# A nanobody interface on the toxin RelE

A phenylalanine on the last helix of the target, the addiction module toxin RelE from Candidatus Nomurabacteria, lies at the centre of the site. The starting design, a 122-residue nanobody, surrounds it with side chains from the framework and all three complementarity-determining regions (CDRs).

Target sequence: MEIRYYTEDILKFILSLEKKSSSSIDRLILLLHKCGNEIKMPYSKALGGGLFELRKLGKRQIRVIYCFHNQEAFILHVFEKKDNLISKQDLDLAKFRKATLA

Starting design: QVQLVESGGGLVQAGGSLRLSCAASGRIDSNYNMGWFRQAPGKERDIVAAIRLSRGTTYYADSVKGRFTISRDNAKNTVYLQMNSLKPEDTAVYYCNAERVPGSEKGARQSWGQGTQVTVSS

Folding the sequences together gives this model.
């Protein structure tokens, strides 16, 4: 499945992470590319409304929100969680970005 | 950066119409996406409609397709939501929002209005 990024700023954020975190995110994105819609827990979690979360395991809590659009996977938002919950702000941004994929 | 103010909410009977306005106090150029969210009592806020200003392309949630229309006045810093054939389940606080793209993935990316109440009685 083809991987798209909503903006270049998402890729810049991933590249700004230290090597371990960046490599872990790259492996998850490669898994999404290979598995497409069939990617499952523990690597992916449905968030509702057609949104999904790639789950980086480890010390740093990096989250990747993505969706499927026109048989492609779109990476919508990448961020570091400061607590154990995805904020409403991050979820609303992902919802809005998904809506603008036309 | 941009301040947004919604107006046009109110009480309306089922089957009626309302037009919401979202006025921006800062510059809105074609690098902005704008939209409407709504939050019903006891529910999470959810997307209703969006417009990509660079192309004028629009999105609608399935629950409002064919009934609601998002638009922008080319000469104004204002986005509208025309709401027709209103139903009691459309009752919510409606929020306008905007995101400038491109931009940093750090910090707050969206601007939000204060919200305007829409109440649809049966």
């Amino acid at each position: 499945m083809e991987i798209r990024y909503y903006t270049e700023d998402i890729l810049k954020f991933i590249l700004s992470l230290e090597k371990k975190s960046s490599s872990s995110i790259d492996r998850l994105i490669l898994l999404l590319h290979k598995c497409g819609n069939e990617i499952k827990m523990p690597y992916s979690k449905a968030l509702g409304g057609g949104l999904f979360e790639l789950r980086k395991l480890g010390k740093r809590q990096i989250r990747v929100i993505y969706c499927f659009h026109n048989q492609e996977a779109f990476i919508l938002h990448v961020f570091e969680k400061k607590d154990n919950l995805i904020s409403k702000q991050d979820l609303d941004l992902a919802k809005f970005r998904k809506a603008t994929l036309a | 950066q941009v301040q947004l103010v919604e107006s046009g909410g109110g009480l309306v009977q089922a089957g009626g119409s309302l037009r919401l306005s979202c006025a921006a106090s800062g510059r809105i150029d074609s690098n902005y996406n704008m939209g409407w969210f709504r939050q019903a009592p006891g529910k999470e806020r959810d997307i209703v409609a969006a417009i990509r200003l660079s192309r004028g392309t629009t999105y609608y949630a399935d629950s409002v397709k064919g009934r609601f229309t998002i638009s922008r006045d080319n000469a104004k810093n204002t986005v509208y939501l025309q709401m027709n054939s209103l139903k009691p389940e459309d009752t919510a606080v409606y929020y306008c929002n905007a995101e400038r793209v491109p931009g940093s993935e750090k910090g707050a990316r969206q601007s939000w209005g204060q919200g305007t109440q829409v109440t649809v009685s049966s």

This residue is the target's Phe96; numbering is sequential along each chain, not by antibody convention. All structures and effects on binding are computational predictions, not measurements. Each variant is made from, and compared with, the best design so far, called the incumbent.

## The residues around target Phe96 and Arg97

In silico, N33S/Y59L should lower affinity sharply. In the starting design, CDR1 Asn33 hydrogen-bonds to target Tyr6 and rests against Phe96 and Thr100, while CDR2 Tyr59 covers target Ala99. The variant cannot be placed reliably. Serine may be too short to replace the asparagine, but the two effects cannot be separated.

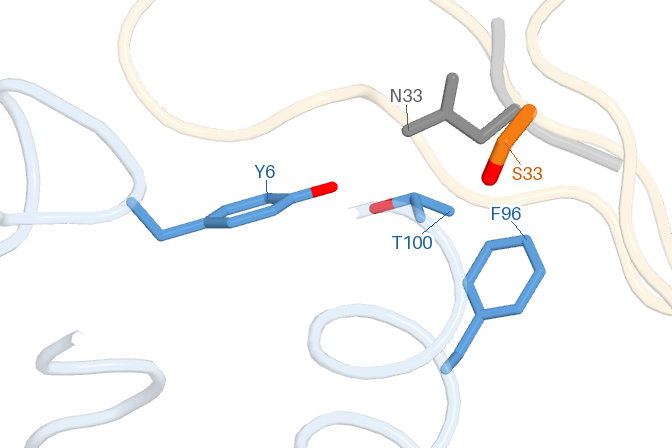
N33S laid onto the earlier pose, with the old side chain gray, the new one orange, and target Tyr6, Phe96 and Thr100 blue. Throughout, dashed lines are the polar contacts of just the one model drawn; the text counts only contacts that most of the models share.

When E99I/G103E is introduced, predicted binding holds roughly steady. In CDR3, Glu99 lies against target Phe96 and forms a salt bridge with Arg97, whereas isoleucine meets target Tyr6. The backbone hydrogen bond from binder position 103 moves from target Asp9 to Arg4. Because the pose changes, the tie does not show that the original arrangement can spare its salt bridge. The incumbent stays.

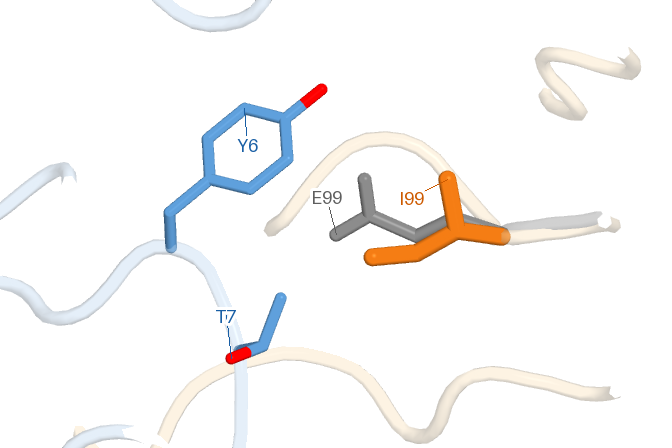
E99I beside target Tyr6 and Thr7, with the old binder laid onto the new pose.

Carrying R52S/E105Y/Q110I, the binder is expected to interact far more weakly than the incumbent. Binder Arg52 hydrogen-bonds to the backbone of target Thr100, and binder Gln110 touches target Leu93. CDR3 Glu105 nestles against target Asp9, Ile10 and Phe13, hydrogen-bonds to His77 and pairs with Arg97. No dependable pose remains, and losing that well-connected carboxylate is one plausible cause.

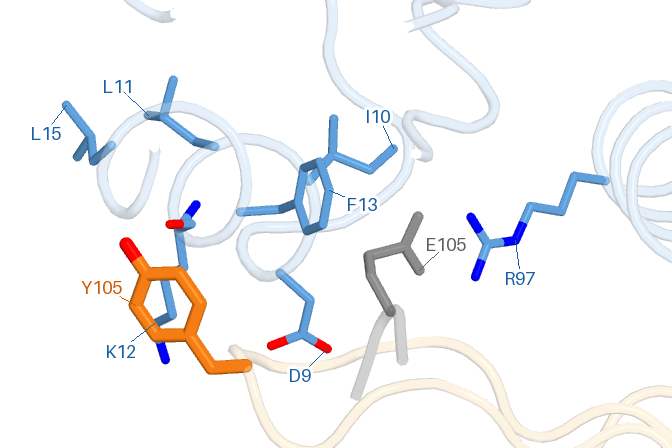
E105Y laid onto the earlier pose, near target Asp9, Ile10, Phe13 and Arg97.

N33L/R52T/N97W greatly destabilizes the modelled complex. It replaces the binder side chains that hydrogen-bond to target Tyr6 and Thr100, and puts an indole where CDR3 Asn97 meets target Phe96. Lost polar bonds or crowding could be responsible, although the pose is too uncertain to tell.

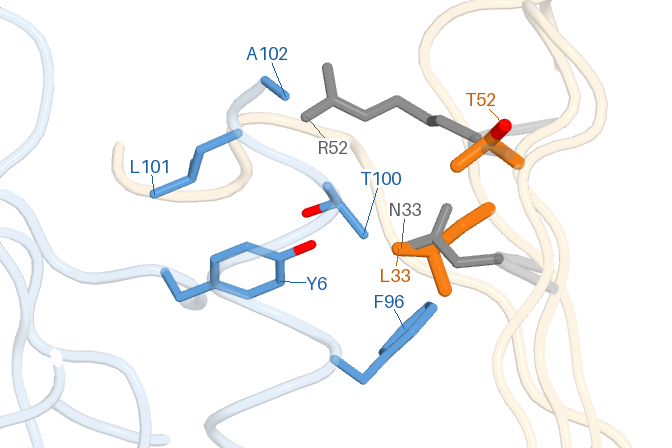
N33L and R52T near target Tyr6, Phe96 and Thr100.

By computation, N33F/N97W/S104H should reduce affinity severely. Both binder asparagines beside target Phe96 become aromatic, while CDR3 Ser104, which only grazes target Asp9, becomes histidine. The variant finds no convincing placement, perhaps because there is little room for more rings around the phenylalanine.

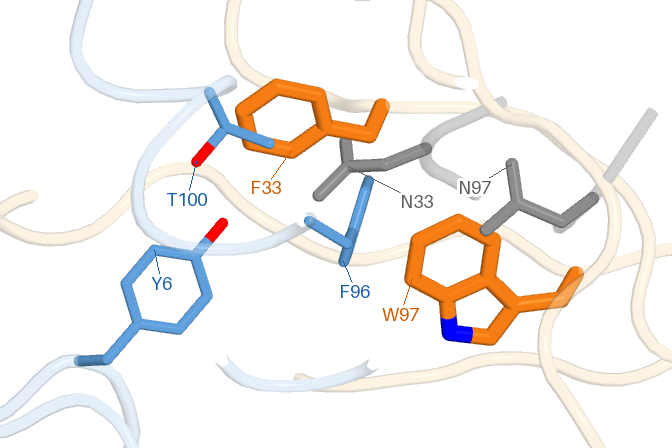
N33F and N97W near target Tyr6, Phe96 and Thr100.

When E99D alone enters the incumbent, predicted binding declines steeply. Aspartate keeps the charge but is one methylene shorter, and the pose becomes unreliable. In this arrangement the binder probably needs glutamate's reach to lie along target Phe96 and pair with Arg97; the earlier isoleucine is tolerated in a different pose, alongside another substitution.

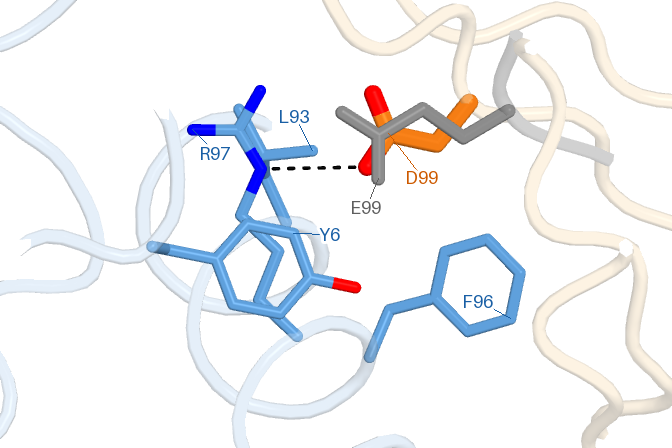
E99D among target Tyr6, Leu93, Phe96 and Arg97.

With G35T/G103T/R109S, the computed interaction is much weaker than the incumbent's. Binder Gly35 skims target Phe96, binder Gly103 makes a backbone hydrogen bond to target Asp9, and binder Arg109 leans on target Leu93 near the like-charged Arg97. Any relief from that repulsion is apparently outweighed, as no clear pose survives. Branched threonines may fit poorly where glycines stood.

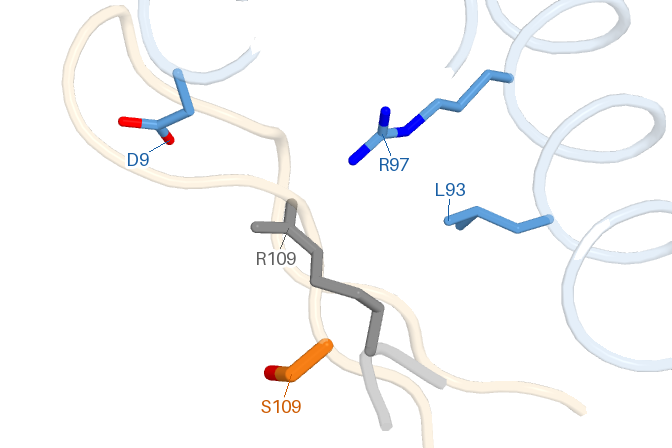
R109S laid onto the earlier pose, near target Asp9, Leu93 and Arg97.

## The target's C-terminal edge and the flanking binder loops

Y59D is predicted to destabilize the complex. The binder loses the ring that covers target Ala99, and its placement becomes doubtful. A carboxylate is probably a poor partner for a methyl group and the backbone carbonyls at a helix end.

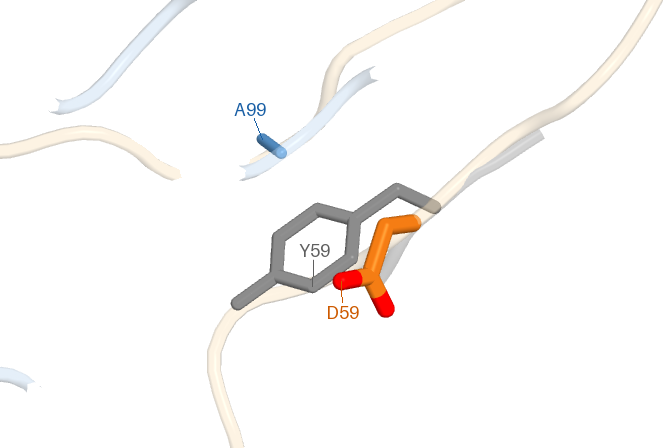
Y59D beside target Ala99.

In silico, N97F/A98V/S104R should lower affinity. Binder Asn97 contacts target Phe96, which binder Ala98 only brushes, and binder Ser104 lies at the margin of target Asp9. All three side chains grow, so crowding is plausible, but there is no trustworthy pose to confirm it. The starting design remains the incumbent.

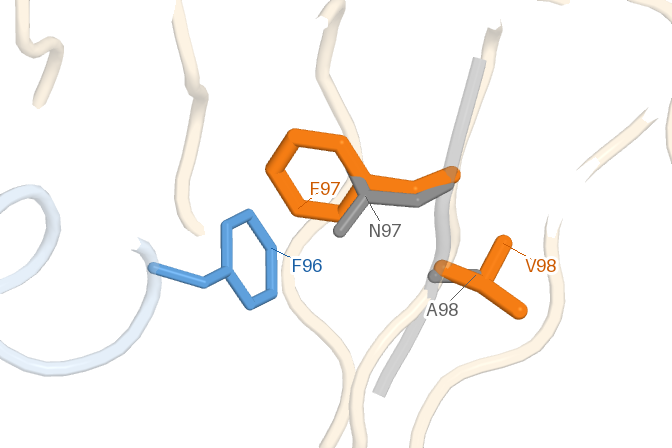
N97F and A98V laid onto the earlier pose, beside target Phe96.

When T57S/A108Q is introduced, predicted binding improves. CDR2 position 57 scarcely reaches target Ala102 with either side chain. In CDR3, Gln108 makes a glancing contact with target Arg97, where alanine had no steady partner, and framework Arg45 now sits near the like-charged target Lys88. These contacts do not explain the gain. Both substitutions are carried forward.

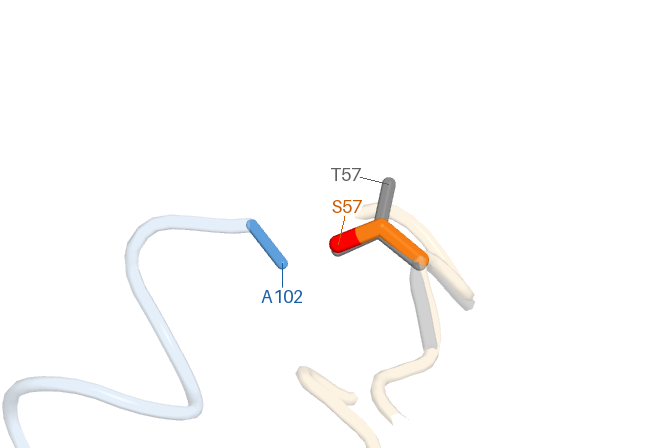
T57S beside target Ala102.

Carrying N33I/M34L/E105T, the binder is expected to hold the target far more weakly than the new incumbent does. Binder Met34 hardly meets target Phe96, but the other two residues supply hydrogen bonds to target Tyr6 and His77 and a salt bridge to Arg97. Isoleucine has no polar group and threonine no charge, which may explain why the pose is unresolved.

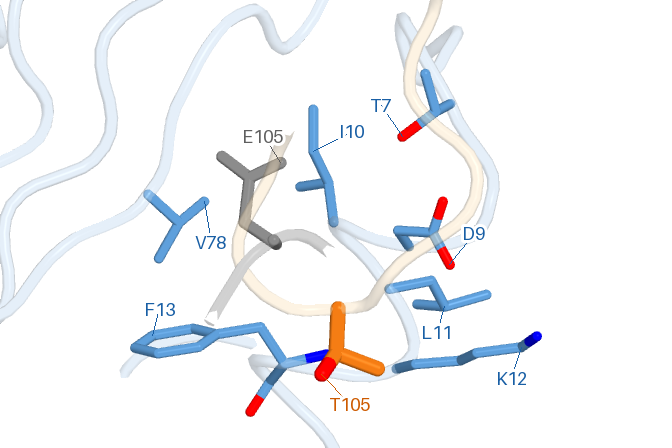
E105T laid onto the earlier pose, near target Asp9, Ile10, Phe13 and Val78.

Y59M strongly destabilizes the computed complex. Methionine touches target Ala99 and Ala102, just as the incumbent's tyrosine does, so the contacts leave the loss unexplained.

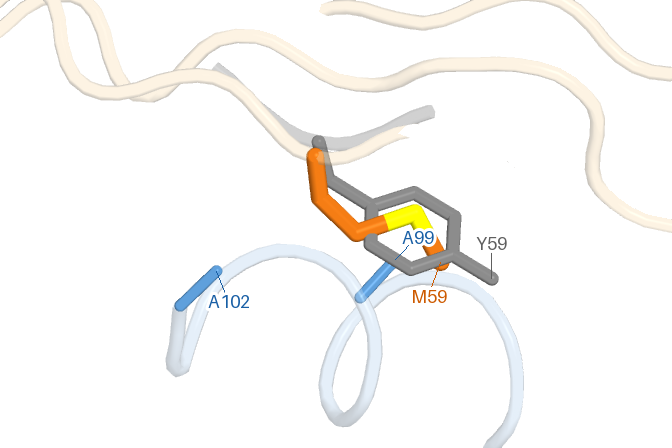
Y59M beside target Ala99 and Ala102.

By prediction, N33G/P102G/K106S should cut affinity heavily. The binder gives up the amide that bonds to target Tyr6, a proline at the fringe of target Asp9, and a lysine lying against target Phe13. No reliable pose emerges. Every variant lacking binder Asn33 so far fares badly, although none changes it alone.

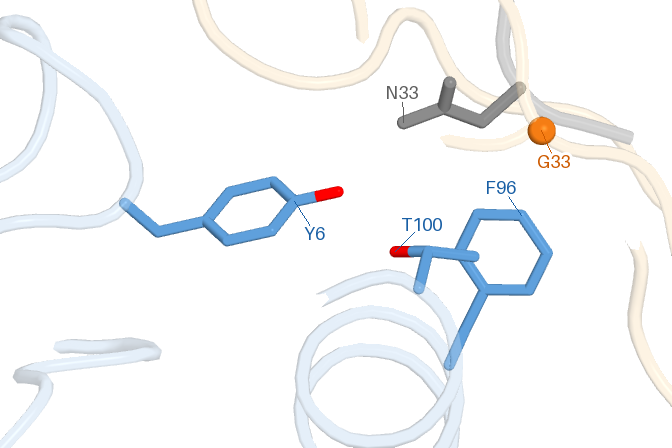
N33G near target Tyr6, Phe96 and Thr100.

When Y59L is introduced by itself, modelled binding falls sharply. The binder's tyrosine spans target Ala99 and Ala102, whereas the leucine variant cannot be positioned with confidence. Together with methionine, this suggests that hydrophobicity alone does not satisfy this position. It also means that Y59L could account for the earlier N33S/Y59L result.

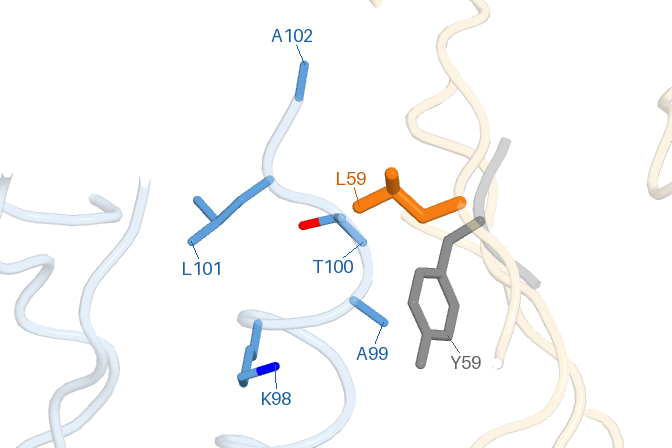
Y59L beside the target stretch from Lys98 to Ala102.

## The helix face at target Leu93

With Q110L, the predicted interaction is stronger than the incumbent's. CDR3 Gln110 touches target Leu93 and hydrogen-bonds to its backbone. Leucine forfeits that bond but spreads across target Asp92, Leu93 and Phe96, so better nonpolar coverage of the helix is the likely benefit. Binder Glu99 also settles against target Arg97, and binder Arg45 is no longer close to target Lys88. The substitution is kept.

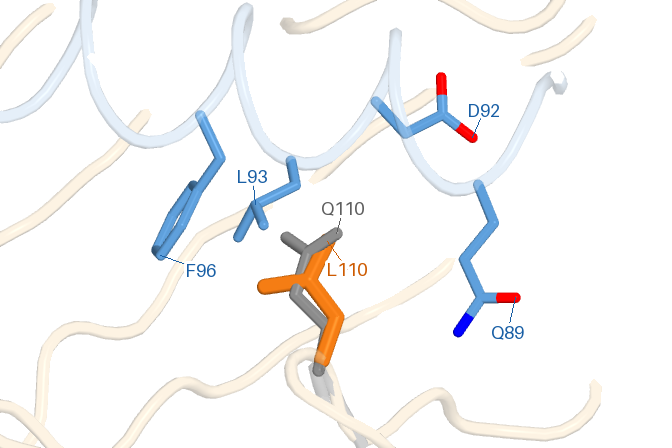
Q110L against target Gln89, Asp92, Leu93 and Phe96.

M34V/E99Y is expected to destabilize the complex greatly. Binder position 34 remains peripheral, while the new Tyr99 hydrogen-bonds to target Tyr6 and contacts Leu93, Phe96 and Arg97. Hydrogen bonds also appear elsewhere, to target Thr100 and Gln89. However, the Glu99 salt bridge is gone, binder Ala50 and Asn97 leave target Phe96, and binder Phe37 leaves target Asp92. The ring seems to win its contacts at the expense of the central packing.

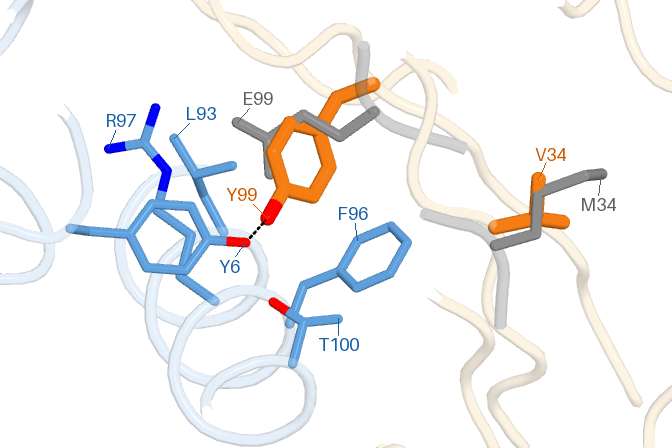
E99Y and M34V near target Tyr6, Leu93, Phe96, Arg97 and Thr100.

## The rims at target Ala99 and Asp9

In silico, R52K/Y59S/P102G should raise affinity. Binder Lys52 rests on target Thr100 as the incumbent's arginine does, and binder Gly102 stays marginal to target Asp9. Binder Ser59 trades tyrosine's packing for a hydrogen bond to the backbone of target Ala99, a natural role for a small hydroxyl near a helix end. Binder Glu99 and Glu105 gain contact with target Leu93 and Val78, respectively. All three substitutions are carried forward, with their individual shares unresolved.

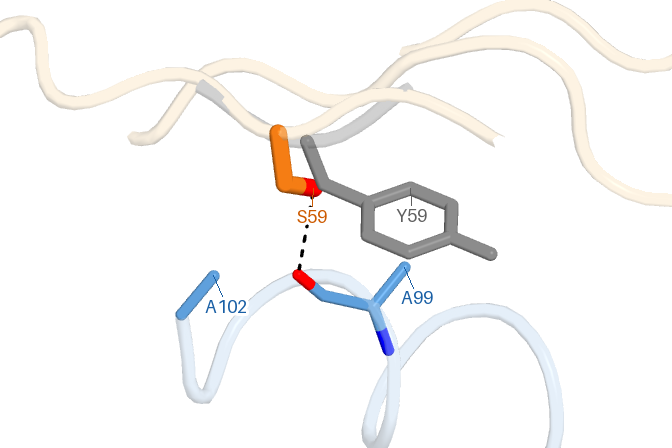
Y59S beside target Ala99 and Ala102.

When S59V is introduced into this incumbent, computed binding declines. Valine touches target Ala99 and Ala102 but cannot make serine's hydrogen bond. Elsewhere, target Lys95 switches its salt bridge from binder Asp46 to Glu44, binder Ile47 reaches target Phe96, and binder Lys52 bonds to the backbone of target Thr100. The net loss suggests that the hydroxyl is worth more than aliphatic packing here, and serine stays.

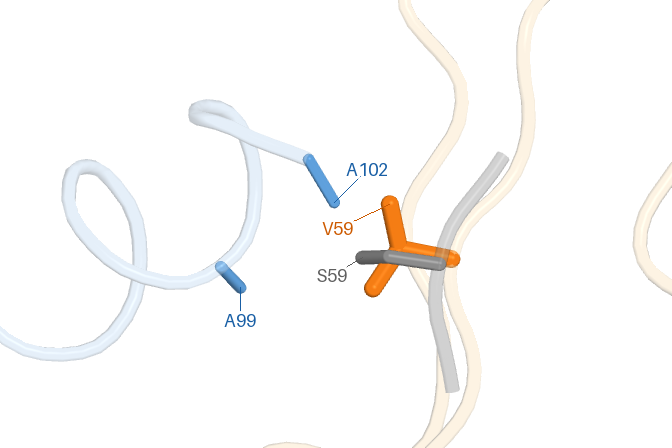
S59V beside target Ala99 and Ala102.

Carrying G102A, the binder is predicted to roughly match the incumbent. Either residue only skirts target Asp9, so the extra methyl group appears to matter little. Glycine is retained.

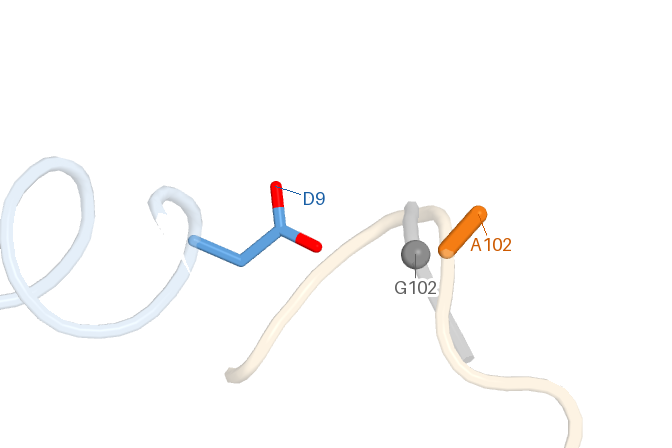
G102A beside target Asp9.

## The interface as a whole

The best design carries R52K/T57S/Y59S/P102G/A108Q/Q110L. Its interface is modelled with confidence, and it is predicted to bind far better than the starting design.

Final design: QVQLVESGGGLVQAGGSLRLSCAASGRIDSNYNMGWFRQAPGKERDIVAAIKLSRGSTSYADSVKGRFTISRDNAKNTVYLQMNSLKPEDTAVYYCNAERVGGSEKGQRLSWGQGTQVTVSS

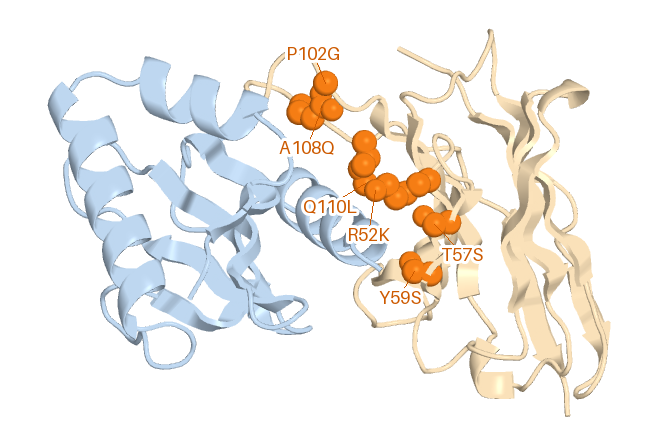
The final complex, with the target pale blue, the binder pale orange and the side chains that differ from the start as orange spheres.

The predictions favor a binder that encloses target Phe96 with compact residues, namely Asn33, Ala50 and Asn97, with Asn33 also bonding to target Tyr6. They favor glutamates at binder positions 99 and 105, both paired with target Arg97, the latter also bonding to target His77 and the Val78 backbone. Of these binder positions, only 99 is tested alone. Framework Phe37, Arg45, Asp46 and Trp112 meet target Asp92 or Lys95 but are never varied.

Single substitutions support leucine at binder position 110, against target Leu93 and Phe96, and serine over valine at position 59, where a hydroxyl reaches the target backbone. The predictions disfavor aliphatic or acidic residues at binder position 59, aspartate at 99 and, on the less direct evidence of combined substitutions, added bulk around target Phe96.